The target was an HD domain-containing protein with this sequence: MGLTEEAQQLAERLVKPLGRRWKHVQAVALRASQIDHAVAPSDRGTLVAAAWLHDIGYSSDIGHTRFHPLDGARYLKQEGWQATVVNLVAHHSGARFEAIERGMSAELGEFPFEDSPLLDALVTADLTTGPGGESVTYDERISEILSRYPADDPVHRTWVKAAPILRKSIERTEVRLAA

The starting design was a 64-residue minibinder: MTDDEWIELFEILHSINQALAMEFKEIKAKGSDSEKDLRRMEILLRRIYILEVEMEKVLEEMAQ

Backbone model:
Amino acid sequence: MGLTEEAQQLAERLVKPLGRRWKHVQAVALRASQIDHAVAPSDRGTLVAAAWLHDIGYSSDIGHTRFHPLDGARYLKQEGWQATVVNLVAHHSGARFEAIERGMSAELGEFPFEDSPLLDALVTADLTTGPGGESVTYDERISEILSRYPADDPVHRTWVKAAPILRKSIERTEVRLAA
Amino acid sequence: MTDDEWIELFEILHSINQALAMEFKEIKAKGSDSEKDLRRMEILLRRIYILEVEMEKVLEEMAQ
Repeated sequence: MGLTEEAQQLAERLVKPLGRRWKHVQAVALRASQIDHAVAPSDRGTLVAAAWLHDIGYSSDIGHTRFHPLDGARYLKQEGWQATVVNLVAHHSGARFEAIERGMSAELGEFPFEDSPLLDALVTADLTTGPGGESVTYDERISEILSRYPADDPVHRTWVKAAPILRKSIERTEVRLAA
Repeated sequence: MTDDEWIELFEILHSINQALAMEFKEIKAKGSDSEKDLRRMEILLRRIYILEVEMEKVLEEMAQ
């Protein structure tokens, strides 16, 4: 069984019970496959696998830190998944900013951070896909996230701070797609 | 400072913090009880905390 098929099966087992998030994850994986020419050919399976697995840390079956990038990455490492997939899940999207807000940088640092075309592409797939799987622009996604929380909520504060930096990931991916 | 300059500063601080976290993990994995290693781990955690505070300040400047 190939890497992406294994990732899809695991994500289905852990995330499908979560309903709406399963729709989001399926759409992110599809989006990742559609933009996989932004990464090297040898990395395309890794990108799509990470997209399937990025939100498994929300599953009640794994980890209890309430910080899903960390919980997901720890589970995948324990289960013997390749390091590149593990590290992408650990650091997807707003994870490093949320780690600062939570005081969990030491724990997240269990997994190397690599500023790479792979990470940029995963961020792009995740942040152009809405919570129910709808295709959205980055600006629409950020506006929707911010509108869900009062300005003093930790989630709101995290995304306000992260938005300019994460936009650069999307811009780099768009440049690579156009090349 | 421009947004790009703030982003660059954040990324530098994050890179340093990542390196400290990796060193902390490596020492912890040894399971050592040596005074030298225990003292180093305490220093690393304090440095990681300080950098988290500094990164938070940079992010707050970017949000204004």

The binder laid two helices across a site formed mainly by target residues 96 to 113 and 160 to 168. Its Ile7, Phe10, Met55, Leu59 and Met62 covered a nonpolar patch made of the target's Phe97, Ile100, Pro164 and Ile165. Nearby, binder Asn17 and Glu52 hydrogen-bonded to target Ser105, while binder Asp4, Glu11 and Glu56 formed salt bridges with target Lys168, Arg96 and Lys161, respectively. All structures and binding outcomes here were computed, and none came from an assay.

With isoleucine 48 mutated to leucine, the binder was predicted to hold the target far less avidly. Ile48, on the second helix, had rested against target Ala106, and the mutant could not be placed on the target with confidence. Since the two side chains are equal in size and similarly nonpolar, the position of the branch probably mattered. The starting sequence remained the working design.

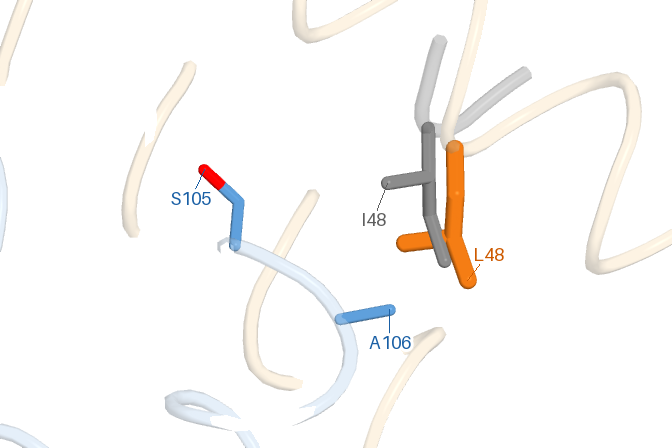
Isoleucine 48 (gray) to leucine (orange), with target Ser105 and Ala106 in blue. Each close-up shows one of several predicted models, with close polar atoms joined by dashes; the description keeps to bonds found in a majority of the models.

My read on leucine 59 to alanine was a large loss in predicted affinity. In the second helix, Leu59 had lain against target Phe97 and Lys161, whereas the alanine mutant had no reliable bound arrangement. A methyl group probably could not reach the aromatic ring or the lysine's hydrocarbon stem, leaving that surface poorly covered. Leucine stayed.

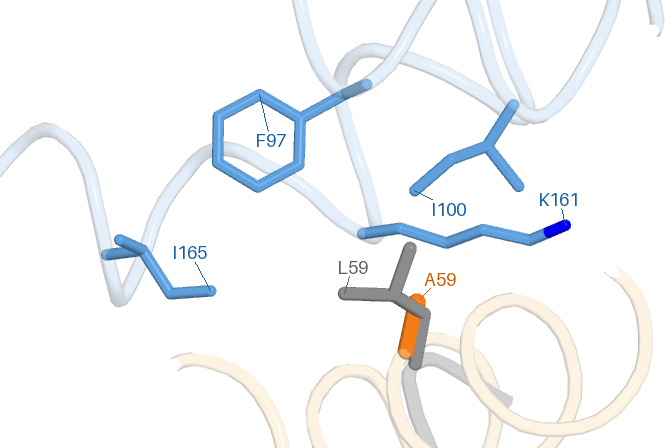
Leucine 59 to alanine, overlaid on the earlier design's pose, with target Phe97, Ile100, Lys161 and Ile165.

Introduced into the working design, methionine 55 to isoleucine produced a large loss in computed binding. Met55 had reached from the second helix to target Ile100, and without it the binder's placement became uncertain. Isoleucine is also nonpolar, but it is shorter and branches next to the backbone, so it may have been unable to follow methionine's flexible path. The mutation was dropped.

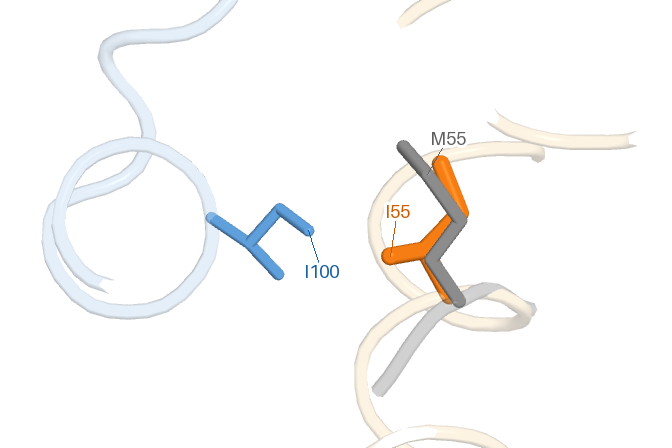
Methionine 55 to isoleucine, superimposed on the earlier design's pose, beside target Ile100.

With tyrosine 49 changed to lysine, the modelled binder gripped the target far more avidly. Neither side chain at this second-helix position kept a steady contact with the target in this comparison, so the contacts did not explain the gain. Lysine generally suits an exposed helical surface better than tyrosine does, which may have contributed. This mutant became the working design.

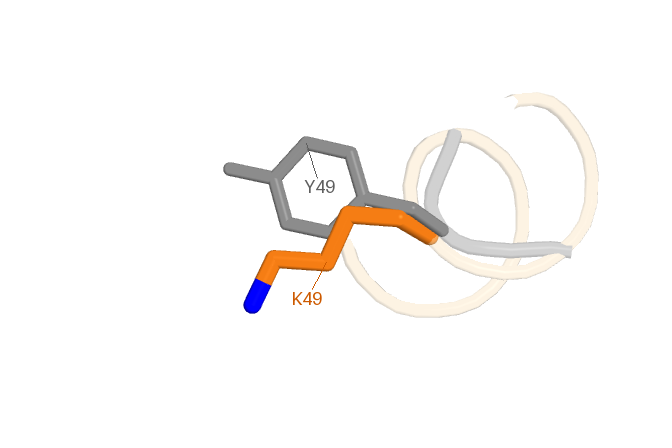
Tyrosine 49 to lysine, with no target residue near enough to be drawn.

For glutamate 52 to leucine, the prediction read as a steep drop in affinity. From the second helix, Glu52 had nestled against target Gly103 and Ser105, hydrogen-bonding to both the backbone and the side chain of that serine. The mutant gave no trustworthy complex. Leucine's side chain cannot form hydrogen bonds, so the mutation probably removed a polar anchor, and it was not kept.

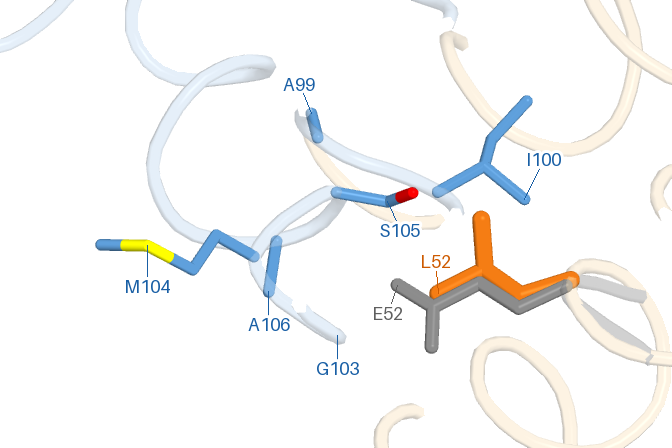
Glutamate 52 to leucine, laid onto the earlier design's pose, with target residues including Ile100, Gly103 and Ser105.

Made in the working design, isoleucine 7 to glutamate sharply weakened predicted binding. Ile7, on the first helix, had leaned on target Ile165 and Lys168. Glutamate kept both contacts and added a salt bridge to Lys168. The likely cost was holding a charged group against nonpolar Ile165, partly away from water, which an ion pair need not repay. Isoleucine was retained.

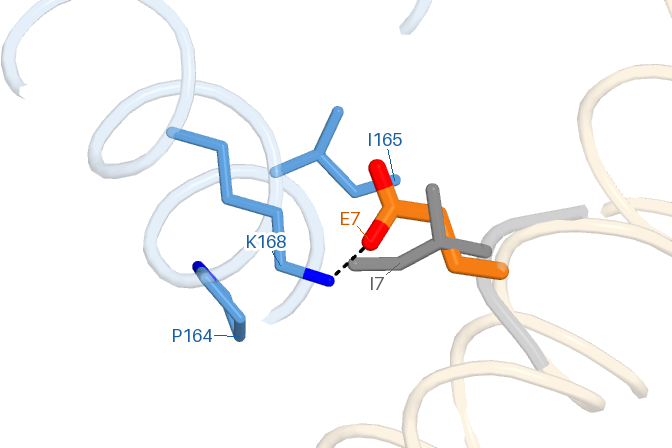
Isoleucine 7 to glutamate, with target Pro164, Ile165 and Lys168.

With phenylalanine 10 mutated to tryptophan, the binder was expected to bind much less tightly. Phe10 had projected from the first helix into the cluster of target Phe97, Ile100 and Ile165, but the mutant had no well-defined position on the target. Tryptophan preserved the aromatic character, so its larger double ring may simply have been a poor fit for the space. The working design was unchanged.

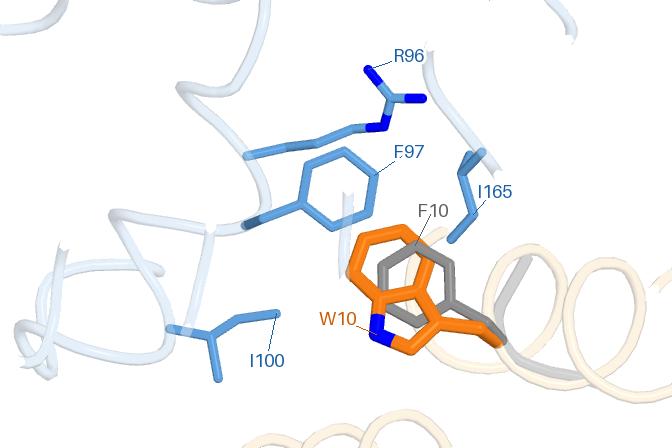
Phenylalanine 10 to tryptophan, with target Arg96, Phe97, Ile100 and Ile165.

My reading of methionine 55 to tryptophan was a heavy loss in computed affinity. The methionine's contact with target Ile100 gave way to a complex too uncertain to interpret. Both a compact branched residue and a bulky aromatic one had now fared badly here, suggesting that the site needed a slender, adaptable chain as well as nonpolar surface. Met55 stayed.

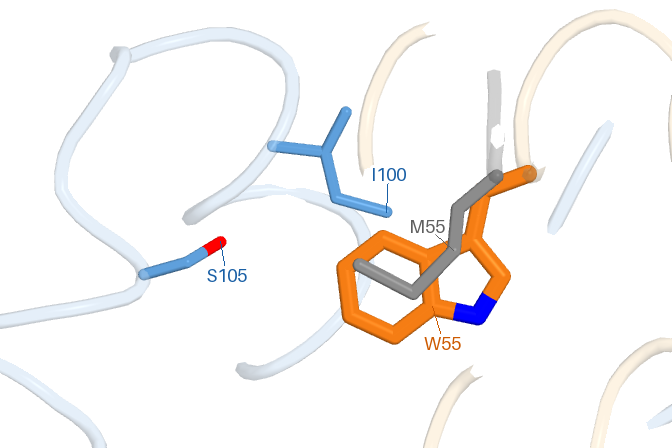
Methionine 55 to tryptophan, beside target Ile100 and Ser105.

Placed in the working design, glutamate 52 to methionine brought a large predicted loss in binding. Where glutamate had hydrogen-bonded to target Ser105, the mutant yielded no dependable binding mode. Methionine is unbranched and roughly matches glutamate's reach, so this result, together with the leucine one, pointed to the carboxylate as the important feature. Glutamate was kept.

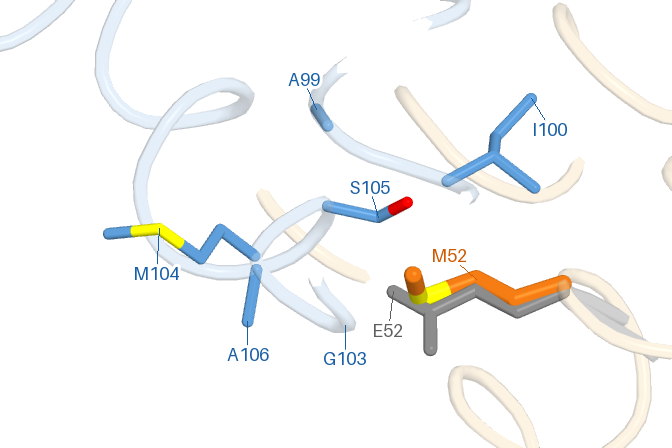
Glutamate 52 to methionine, overlaid on the earlier design's pose, with target residues including Gly103, Met104 and Ser105.

With alanine 63 changed to phenylalanine, the binder was computed to bind far less avidly. Ala63, near the end of the second helix, had only grazed target Val160 and Lys161, while phenylalanine settled against Val160. That seemingly favorable contact did not account for the loss, and it showed that added nonpolar packing was no guarantee of improvement. The mutant was set aside.

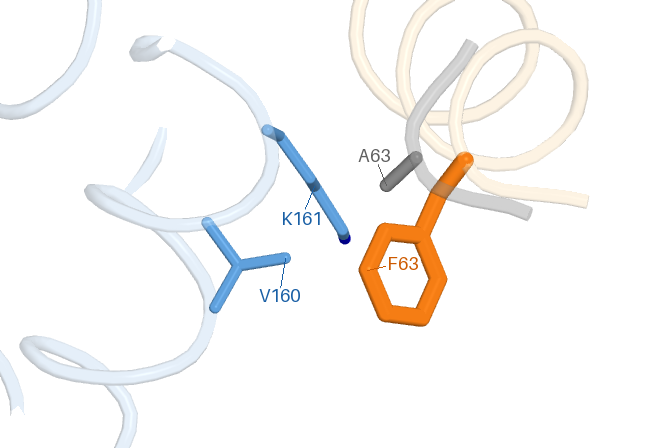
Alanine 63 to phenylalanine, with target Val160 and Lys161.

I read phenylalanine 10 to methionine as a large drop in predicted affinity. Once the ring that had met target Phe97, Ile100 and Ile165 was gone, the binder could no longer be positioned reliably. A flexible chain probably could not reproduce that broad, flat contact. Given the tryptophan result, the position appeared to need both the size and the shape of phenylalanine, which stayed.

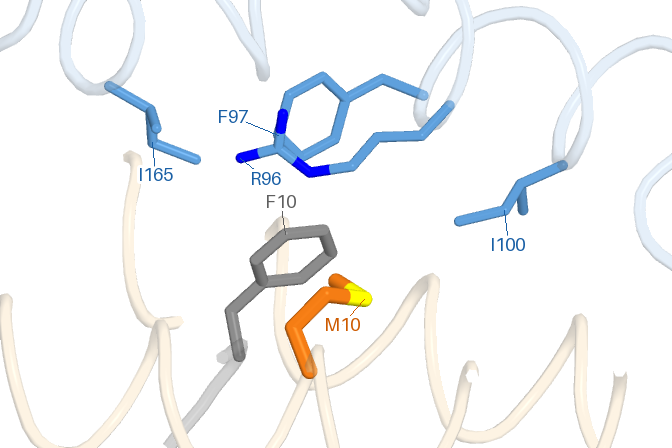
Phenylalanine 10 to methionine, with target Arg96, Phe97, Ile100 and Ile165.

Introduced into the working design, isoleucine 48 to alanine greatly reduced modelled binding. Alanine failed to maintain isoleucine's contact with target Ala106. Binder Glu52 and Glu56 picked up contacts with target Ile100, but these evidently did not compensate. Since leucine had also done poorly, isoleucine's bulk and branching both seemed to matter, and it was retained.

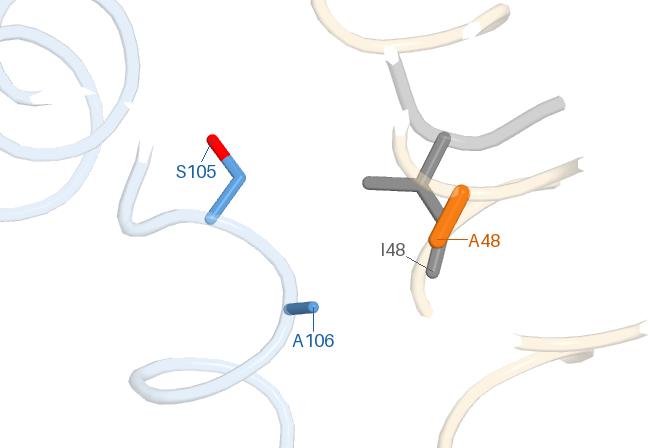
Isoleucine 48 to alanine, beside target Ser105 and Ala106.

With glutamate 56 mutated to leucine, the binder was predicted to bind more avidly. Glu56, on the second helix, had formed a salt bridge with target Lys161 but also sat near the negative charge of target Glu101. Leucine gave up the bridge and lay against target Ile100, Glu101 and Lys161, while binder Glu52 gained a contact with Ile100. Relief of charge repulsion was a plausible cause, though this mutant alone could not separate it from the new packing. Leu56 joined Lys49 in the working design.

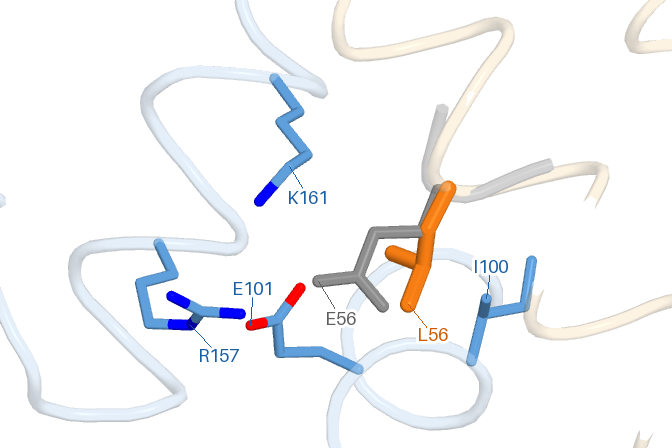
Glutamate 56 to leucine, with target Ile100, Glu101, Arg157 and Lys161.

My read on lysine 25 to asparagine was a gain in expected affinity. On the first helix, Lys25 had touched target Glu110 and hydrogen-bonded to its backbone, but it lay close to another positive charge, target Lys77. Asparagine still touched Glu110 and bonded to the backbone of target Ala106 instead. Binder Ala21 lost its contacts with target Ala106 and Gly109, a cost perhaps outweighed by the reduced repulsion or the new hydrogen bond. Asn25 was carried forward.

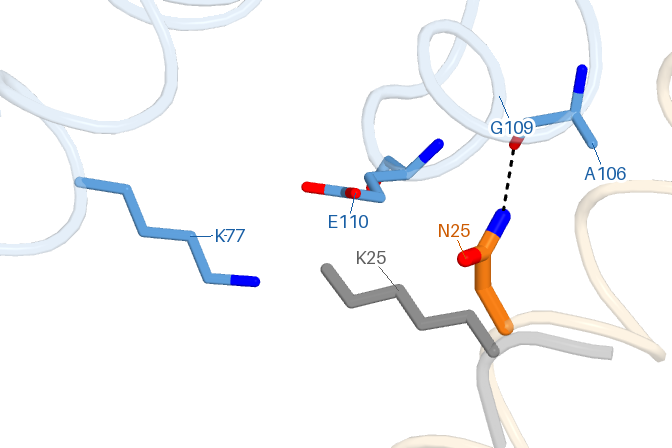
Lysine 25 to asparagine, with target Lys77, Ala106, Gly109 and Glu110.

Added to the working design, leucine 45 to tyrosine produced no real change in predicted binding. Leu45, on the second helix, had only brushed target Ala106. Tyrosine made fuller contact with it, and binder Ala21 regained its contact with target Gly109. The extra packing apparently counted for little at this edge of the site, and the working design kept leucine.

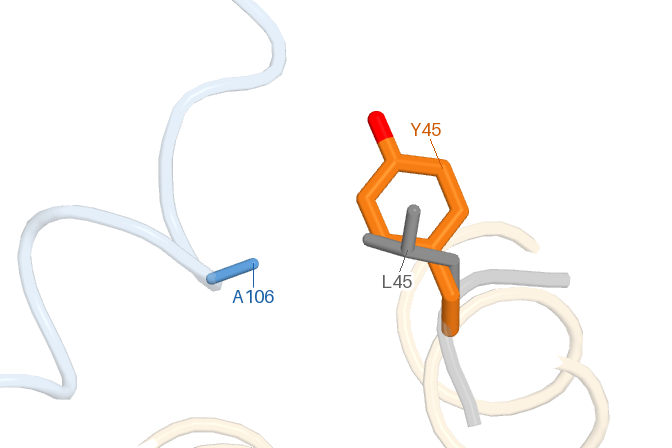
Leucine 45 to tyrosine, beside target Ala106.

With leucine 56 changed to serine, the binder was expected to hold the target about as well as before. Leucine's packing against target Ile100, Glu101 and Lys161 was replaced by a hydrogen bond to Lys161, which binder Glu60 now also touched. That a small polar residue matched a larger nonpolar one suggested that the earlier gain came mostly from removing the negative charge near Glu101. Leu56 remained in place.

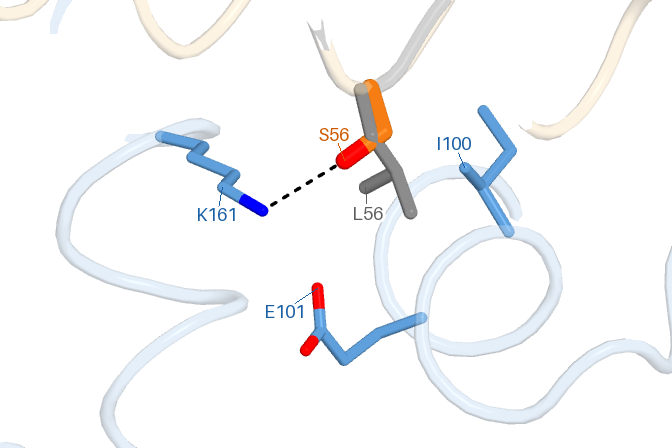
Leucine 56 to serine, with target Ile100, Glu101 and Lys161.

The best design overall combined tyrosine 49 to lysine, glutamate 56 to leucine and lysine 25 to asparagine. It was predicted to bind far better than the start, through a confidently modelled interface. In that complex, binder Lys49 hydrogen-bonded to the backbone of target Gly103, although this had not been a steady contact when the lysine was introduced, and binder Glu60 formed a salt bridge with target Lys161.

Its sequence was: MTDDEWIELFEILHSINQALAMEFNEIKAKGSDSEKDLRRMEILLRRIKILEVEMLKVLEEMAQ

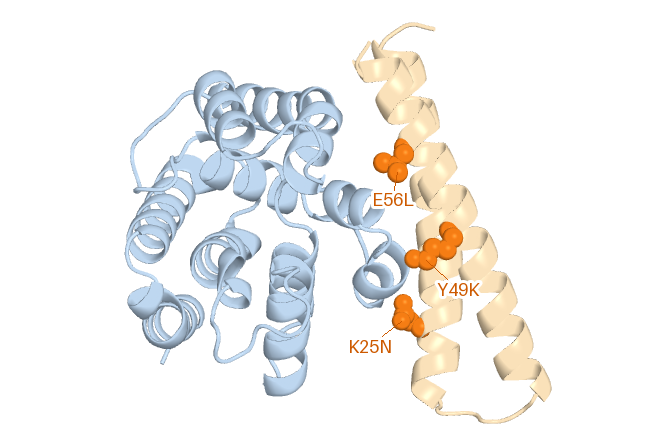
The whole final complex, with the target pale blue, the binder pale orange and the side chains that differ from the start as orange spheres.

Taken together, the predictions favored a binder with closely fitted nonpolar side chains over the target's Phe97, Ile100 and Ile165: isoleucine at 7, phenylalanine at 10, methionine at 55 and leucine at 59. Beside that patch, they favored glutamate at 52 to hydrogen-bond with target Ser105 and isoleucine at 48 against target Ala106. The salt bridges from binder Asp4 and Glu11 and the hydrogen bond from Asn17 persisted, though no mutant tested their worth.

Around this core, the predictions preferred lysine to tyrosine at 49, and neutral residues where the binder had faced a like charge: asparagine at 25 near target Lys77, and leucine or serine at 56 near target Glu101. They argued against resizing or reshaping the core side chains, making position 52 nonpolar or putting a negative charge at 7. Aromatic rings added at the margins offered no predicted benefit, proving neutral at 45 and very costly at 63.